# Reading a binder's interface with bS6, mutation by mutation

The surface we looked at is one face of a small protein: mostly β-strands, with a loop along one edge and a little helix near the far end. It offers greasy and aromatic side chains with charged ones scattered among them. The protein is bS6, a component of the small ribosomal subunit, here from Alphaproteobacteria.

Target, bS6: MPLYESVIICRQDITKNQLDNIISEFKNLIENENGKILTEEYWGLKNLAYEISKNKKAHYSFIVLETLPEKIDEYERKLRLHEDIIRFMTVRIKSFDGKQSIMIDSNNNEVN

The binder was a 76-residue minibinder, which laid helix 1, helix 3 and the loop before helix 1 across that face.

Starting binder: GPEYSRLIRELLFRKNPEAAARLFRRRFREELEEAKASGDPEEVEEVKRNFRKLYDEVFKPLVDIDLTFEEFVALD

The predicted pose of the binder on its target:
């Protein structure tokens, strides 16, 4: 099955619990259709260069998932409809080496 | 590691947006050349489509750039 990188960008004024619930909703959508979640990373509440839907900051979340291409259309349709998601991107990748982001490690925020 | 996430991480965790911009353009050009070498025009269009999404949805909100994708990737 193909692999995908998914970036989910949520409005600033949700709580971490609300964010976790949103991310779990989309992970379950993939897993309930015989897909897999290979990694999940939270990149933090980040400053935006300009306002998006009255947000000056946004929560950046990232997952690597494995599913059939025809399931990606439904996944993105649901992302597009979710009121707390202001941007998203899903792209197919050729491989995933299983390493967590070095930039998420406490000592490597500027290399690789 | 995931290729597109590295570009985004470079922006999110670095204060040097010019370095991130150069990395973006370099990776785009590398992927585009690889796609051209495959001989499949659809691979070329897929690379362009993916990098346009990355630029528009993720990269531009993190930088103060007033350029279209086409203008941005044409820079040196």
């Amino acid at each position: 099955m193909p692999l995908y990188e998914s970036v989910i960008i949520c409005r600033q004024d949700i709580t971490k619990n609300q964010l976790d619930n949103i991310i779990s909703e989309f992970k379950n959508l993939i897993e309930n259709e015989n897909g897999k979640i290979l990694t999940e990373e939270y990149w933090g509440l980040k400053n935006l260069a300009y306002e998006i839907s009255k947000n000056k900051k946004a929560h950046y979340s990232f997952i690597v998932l494995e599913t059939l291409p025809e399931k990606i259309d439904e996944y993105e349709r649901k992302l597009r409809l979710h009121e707390d998601i202001i941007r998203f991107m899903t792209v197919r990748i050729k491989s995933f080496d299983g390493k967590q982001s070095i930039m998420i490690d406490s000592n490597n925020n500027e290399v690789n | 590691g995931p290729e597109y996430s590295r570009l985004i991480r470079e922006l999110l965790f670095r204060k040097n947006p010019e370095a991130a911009a150069r990395l973006f353009r370099r990776r785009f050009r590398e992927e585009l050349e690889e796609a051209k070498a495959s001989g499949d025009p659809e691979e070329v269009e897929e690379v362009k489509r993916n990098f346009r999404k990355l630029y528009d949805e993720v990269f531009k909100p993190l930088v103060d750039i007033d350029l279209t994708f086409e203008e941005f990737v044409a820079l040196d």

On the target, W43, K46, Y60 and F62 faced the binder's helix 1, while R87, M89 and V91 faced helix 3. E5 met the binder's N-terminal loop, and A49, Y50 and I52 met the end of helix 3.

Every structure and every binding outcome here was computed, a model's plausible guess that nobody has checked at the bench. Each step was compared with the running best, which changed only when a step was predicted to improve on it.

## Step 1: F13→Y + E57→D + L62→T

These mutations touched helix 1 once and helix 3 twice, and together they gave a predicted loss. In the starting binder, F13 packed against the target's W43, K46, M103 and I104; Y13 only grazed E110 and V111. D57 kept the salt bridge to the target's R87. L62 had rested on Y60, but T62 made only light contact there. The smaller, more polar threonine probably offered Y60 less greasy surface, though the three mutations can't be separated. The starting binder remained the running best.

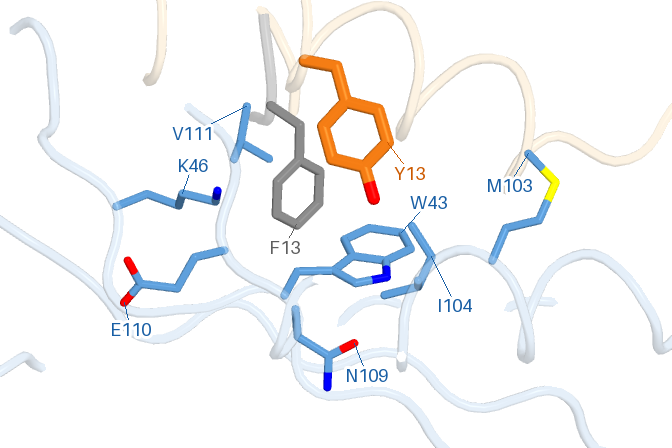
Close-up of F13→Y near the target's W43, K46, M103, I104, N109, E110 and V111, with the old side chain gray, the new one orange and the target's residues blue. Only one of the repeated predictions is pictured each time, with dashes for its possible hydrogen bonds; the text counts only contacts that most of the models share.

## Step 2: P2→Y + S5→H + N50→Y

With one mutation in the N-terminal loop, one at the start of helix 1 and one in helix 3, this version was expected to be a weaker binder. P2 had no lasting contact to lose. S5 had hydrogen-bonded to the target's E5 and packed on W43 and F62, and N50 had packed on V91. The model didn't settle on a reliable placement for the new side chains, so the contacts can't tell us why. The running best was unchanged.

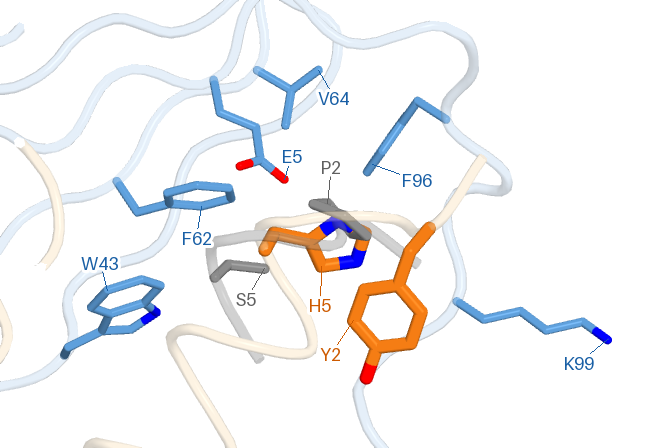
Close-up of S5→H and P2→Y, with the target's E5, W43, F62, V64, F96 and K99.

## Step 3: F59→P

This single mutation, in helix 3, brought a large predicted loss. F59 had no lasting contact with the target, so no lost interaction accounts for the result, and the new placement was too uncertain to read. Proline can strain a helix, which may have mattered here, but that is a guess about the binder's own fold. We went on with F59.

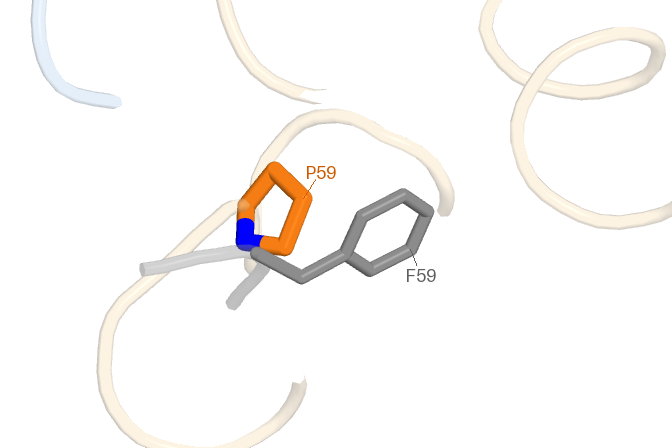
Close-up of F59→P, with the variant laid onto the earlier design's pose and no target residue close enough to be drawn.

## Step 4: E3→G + S5→R + K60→L

Here the loop, helix 1 and the end of helix 3 each changed, and the result was a large predicted gain. S5 had hydrogen-bonded to the target's E5 and packed on W43 and F62. R5 gave up the E5 and W43 contacts, stayed against F62 and formed a salt bridge with E41. G3 and L60 touched the target only lightly, as E3 and K60 had, and P61 lost its packing on Y50. The likeliest help was a positive charge beside the target's acidic E41, though no single mutation can claim the gain. All three were carried forward in a new running best.

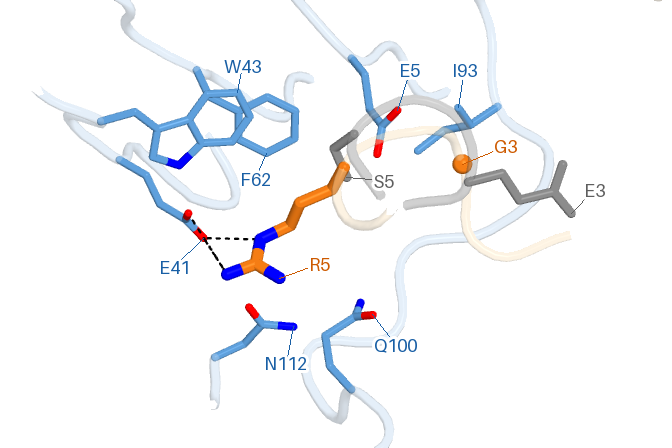
Close-up of S5→R and E3→G, with the target's E5, E41, W43, F62, I93, Q100 and N112.

## Step 5: I8→N + F13→V + L62→Y

Two mutations in helix 1 and one in helix 3 made this a much weaker binder by prediction. In the running best, I8 packed on the target's W43, F13 on W43 and K46, and L62 on Y60. No dependable placement came back for the replacements. One plausible cost was polar asparagine standing where isoleucine had met the tryptophan, but the bundle doesn't isolate it. The running best held.

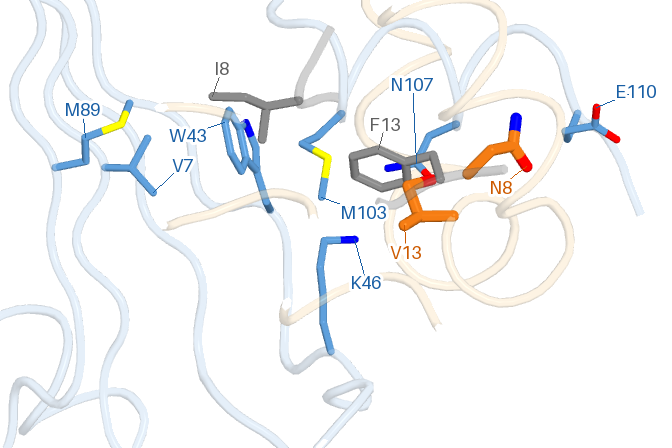
Close-up of F13→V and I8→N, with the target's V7, W43, K46, M89, M103, N107 and E110.

## Step 6: G3→H + Y4→E + R14→E

All three of these loop mutations went in together, and the predicted loss was large. Y4 had packed on the target's V91 and hydrogen-bonded to E5 through its backbone; E4 merely brushed I93 and K94. H3 and E14 made no lasting contacts. The whole pose moved: backbone hydrogen bonds to E5 now came from L7 and I8, while R5 lost both its salt bridge to E41 and its packing on F62, and I8 left W43. A charged glutamate probably suited the greasy V91 patch poorly. None of the three was kept.

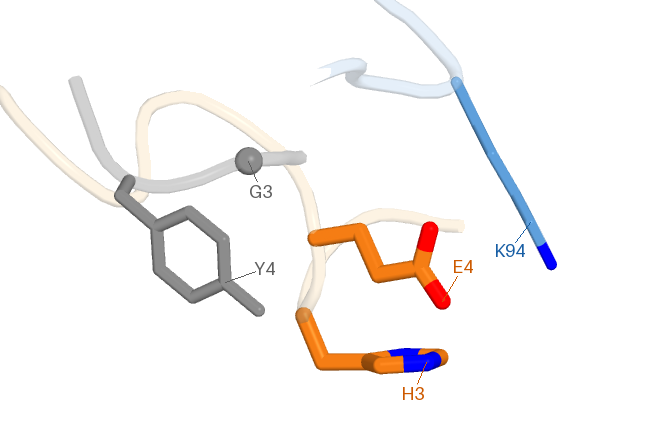
Close-up of Y4→E and G3→H, with the old binder laid onto the new pose and the target's K94.

## Step 7: V58→I

This lone mutation in helix 3 gave a plain predicted gain. V58 had packed on the target's V7 and M89, and I58 packed on the same two. No contact was added to the list, so the difference must be subtler than that. Isoleucine is slightly larger than valine, and probably filled the greasy spot a little better. I58 joined the running best.

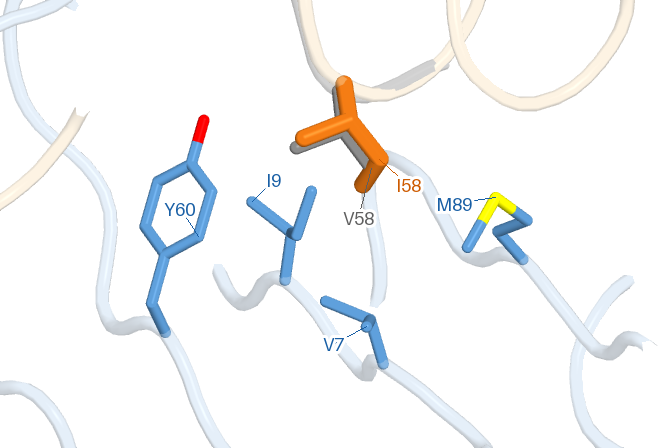
Close-up of V58→I, with the target's V7, I9, Y60 and M89.

## Step 8: G1→E + F13→L + L60→P

Spread over the N-terminus, helix 1 and helix 3, these mutations led to a large predicted loss. F13 had packed on the target's W43 and K46; L13 held nothing steadily. G1's faint touch on K94 and S95 went too. P60 did gain a backbone hydrogen bond to Y50 and packed on it. But the pose shifted, and L12 lost K46, N50 lost V91 and E57 lost its salt bridge to R87. Those losses probably outweighed the gain at Y50, whichever mutation set them off. The running best stood.

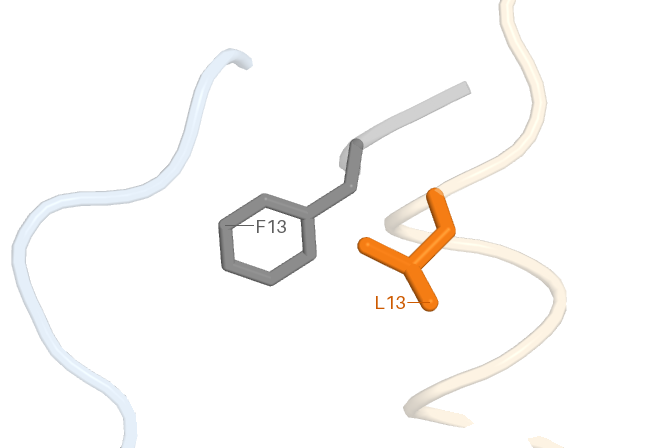
Close-up of F13→L, with the old binder laid onto the new pose and no target residue close enough to be drawn.

## Step 9: F13→M + N50→S + L54→V

With one mutation in helix 1 and two in helix 3, the prediction was a weaker binder. M13 still packed on the target's W43 and K46, and V54 still packed on M89, as L54 had. N50 had packed on V91, whereas S50 only skimmed V91 and R92. Elsewhere Y4 picked up I93, and the binder's E43 formed a salt bridge with K94. The shorter serine may have covered V91 less well, but the mutations came as a set. The running best stayed put.

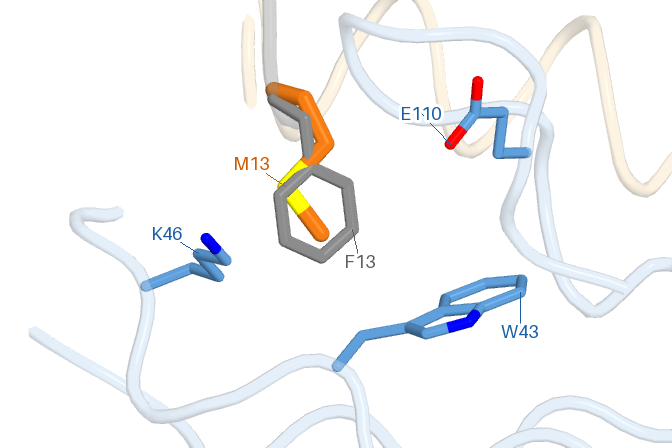
Close-up of F13→M, with the target's W43, K46 and E110.

## Step 10: G3→Y + Y4→L + P61→R

Two neighbors in the loop and one residue near the end of helix 3 changed, for a large predicted loss. L4 looked good on paper: it kept the backbone hydrogen bond to the target's E5 and packed on E5, V7, M89 and V91. Y3 added another backbone hydrogen bond to E5. But P61 had shared a backbone hydrogen bond with A49 and packed on I52, and R61 held neither. The pose shifted, R9 and L12 left W43, and N50 left V91. Three new polar contacts, from the binder's R27, E34 and K53, presumably didn't make up for that. We kept the running best.

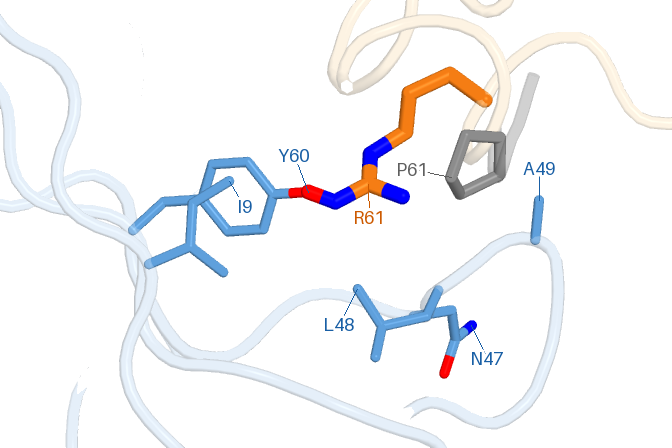
Close-up of P61→R, with the old binder laid onto the new pose and the target's I9, N47, L48, A49 and Y60.

## Step 11: F28→Y

This mutation, in helix 2, left predicted binding about where it was. Neither F28 nor Y28 made a lasting contact with the target. Tyrosine is phenylalanine plus a hydroxyl group, and away from the interface that addition probably had little to act on. F28 stayed.

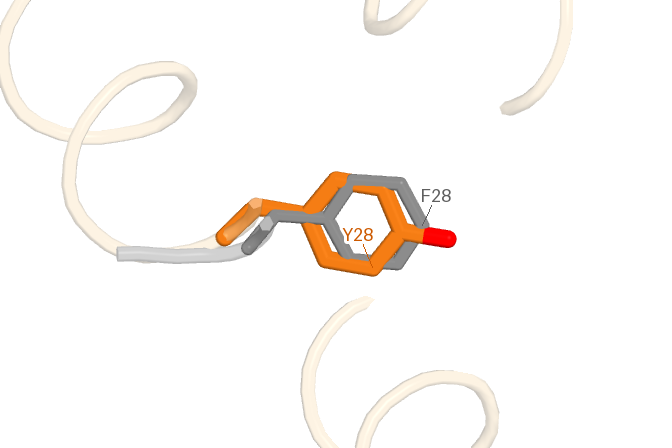
Close-up of F28→Y, with no target residue close enough to be drawn.

## Step 12: R5→M + I8→A + E57→R

Helix 1 changed twice and helix 3 once, and the version was expected to be a far weaker binder. R5 had bridged to the target's E41; M5 instead packed on E5, V7 and F62 and made a backbone hydrogen bond to E5. A8 still reached W43. E57 had formed a salt bridge with R87, but R57 sat loosely among I9, R87, F88 and M89. Two positive charges near each other probably hurt there. The pose also shifted, and K53 lost its hydrogen bond to the backbone of T90. The running best carried on.

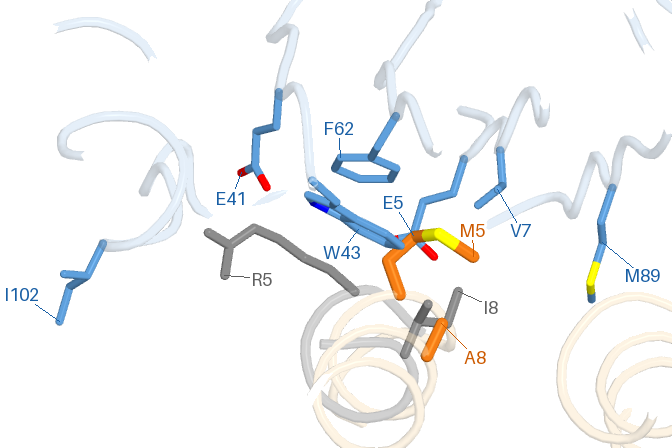
Close-up of R5→M and I8→A, with the target's E5, V7, E41, W43, F62, M89 and I102.

## Step 13: L62→R

On its own near the end of helix 3, this mutation made no real difference to predicted binding. L62 had packed on the target's Y60. R62 gave that up, and its side chain hydrogen-bonded to the backbone of N47. Nearby, Y4 gained I93, I8 gained V7 and L12 lost K46. The new hydrogen bond may simply have paid for the lost packing. With no gain to bank, L62 remained.

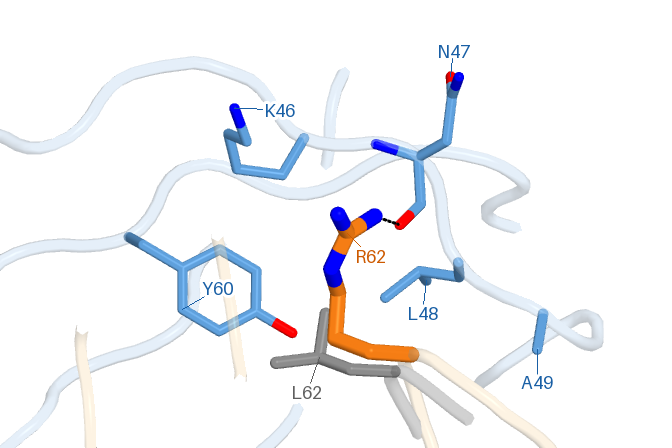
Close-up of L62→R, with the target's K46, N47, L48, A49 and Y60.

## Step 14: R9→I

This helix 1 mutation, also made alone, came out level with the running best. R9 had a salt bridge to the target's E41, a hydrogen bond to N112 and packing on W43; I9 kept only the packing. F13 gained N108, while L62 lost Y60. Losing a salt bridge so cheaply looks odd, until we recall that R5 also bridged to E41 and could have kept that acid paired. R9 was retained.

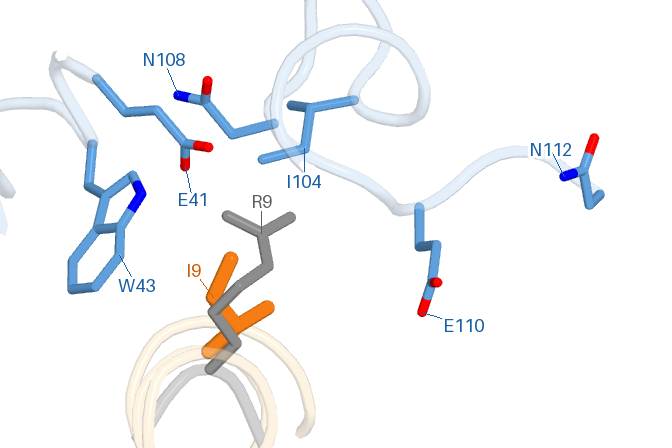
Close-up of R9→I, with the target's E41, W43, I104, N108, E110 and N112.

## Step 15: R5→Y

Tested alone at the start of helix 1, this mutation brought a large predicted loss. Y5 was busy: it packed on the target's W43, F62, Q100 and I104, and hydrogen-bonded to E5 through its backbone and to the backbone of Q100 through its side chain. What it couldn't do was replace R5's salt bridge to E41. An uncharged ring can't answer a negative charge as arginine does, and that probably counted for more than the added contacts. R5 stayed in the running best.

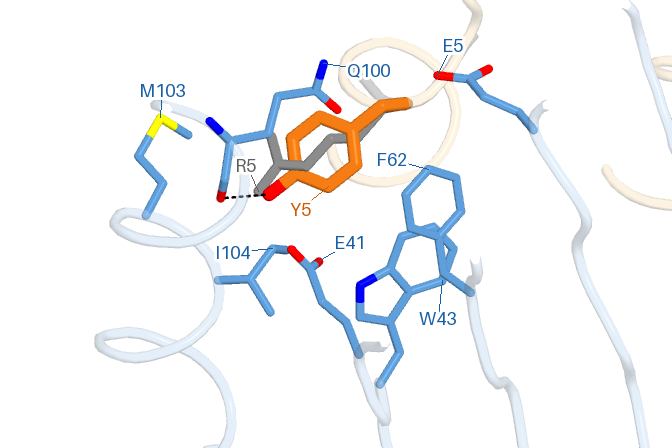
Close-up of R5→Y, with the target's E5, E41, W43, F62, Q100, M103 and I104.

## Step 16: I8→L + L12→I + L54→I

These three swaps between leucine and isoleucine, two in helix 1 and one in helix 3, produced a plain predicted gain. I8 had packed on the target's W43 alone; L8 reached W43, F62 and M89. I12 held W43, K46 and Y60, and I54 held M89, just as the leucines had. Y4 also gained I93, and R14's side chain hydrogen-bonded to the backbone of N47. The wider greasy contact at L8 is the likeliest contributor, though the set was never split. All three entered the running best.

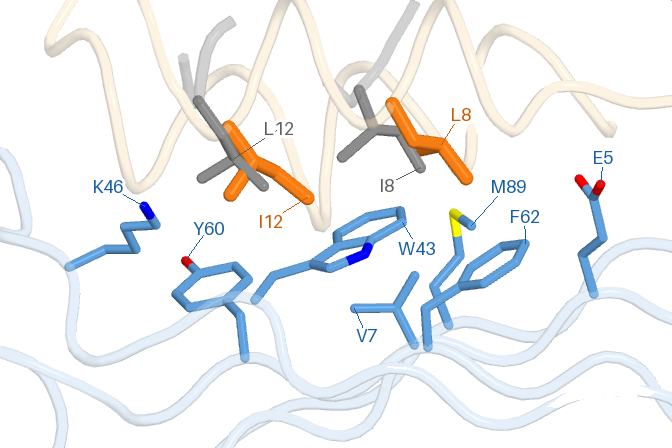
Close-up of L12→I and I8→L, with the target's E5, V7, W43, K46, Y60, F62 and M89.

## Step 17: F13→D + E57→N + F59→P

One mutation in helix 1 and two in helix 3 added up to a predicted tie. D13 swapped F13's packing on the target's W43 and K46 for a salt bridge with K46. N57 lost the salt bridge to R87 but still packed on M89. P59, at a position that had made no lasting contact, now packed on I9, Y50 and I52. The pose shifted, costing R9 its bridge to E41 and leaving it near K46, a like charge. Gains and losses probably canceled. Proline at 59 was evidently tolerable in this company, so its earlier failure alone was no fixed rule. The running best didn't change.

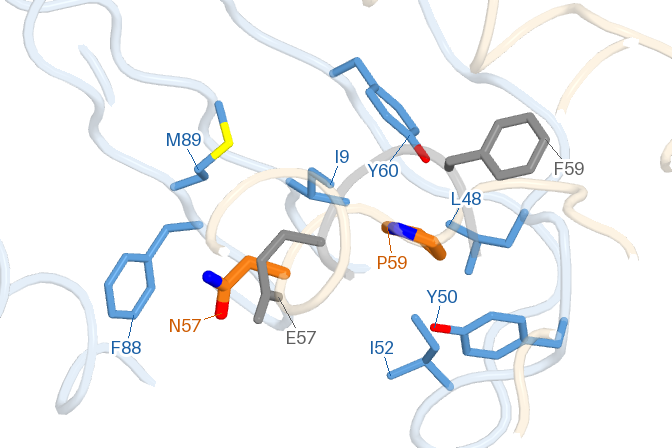
Close-up of E57→N and F59→P, with the target's I9, L48, Y50, I52, Y60, F88 and M89.

## Where the design ended up

The overall best was the version from step 16, predicted to bind far better than the starting binder. It carried E3→G, S5→R, I8→L, L12→I, L54→I, V58→I and K60→L.

Final binder: GPGYRRLLRELIFRKNPEAAARLFRRRFREELEEAKASGDPEEVEEVKRNFRKIYDEIFLPLVDIDLTFEEFVALD

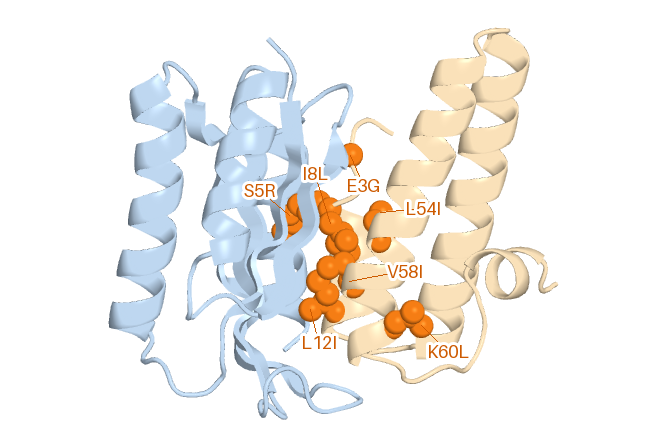
The whole final complex, with the target pale blue, the binder pale orange and the side chains that differ from the start as orange spheres.

## What this target wants from a binder

The predictions favor arginine at binder position 5, facing the target's E41. Tyrosine, tested alone there, lost badly despite its many contacts. R9 reaches the same acid but looked replaceable.

Along helix 1, positions 8 and 12 favor greasy side chains against W43 and its neighbors, with leucine at 8 and isoleucine at 12 in the best version. In helix 3, positions 54 and 58 favor isoleucine near M89; only the one at 58 was tested alone.

Other lessons are softer, because the mutations came in groups. Y4 and P61 look worth keeping, since every version that changed them lost heavily. F13 is probably useful, yet aspartate there was part of a tie. At 57, avoid a positive charge near the target's R87; glutamate is the natural partner, though asparagine also shared in that tie. Position 62 accepted arginine as readily as leucine.

Above all, count contacts with caution: a busier residue was not always predicted to be a better one.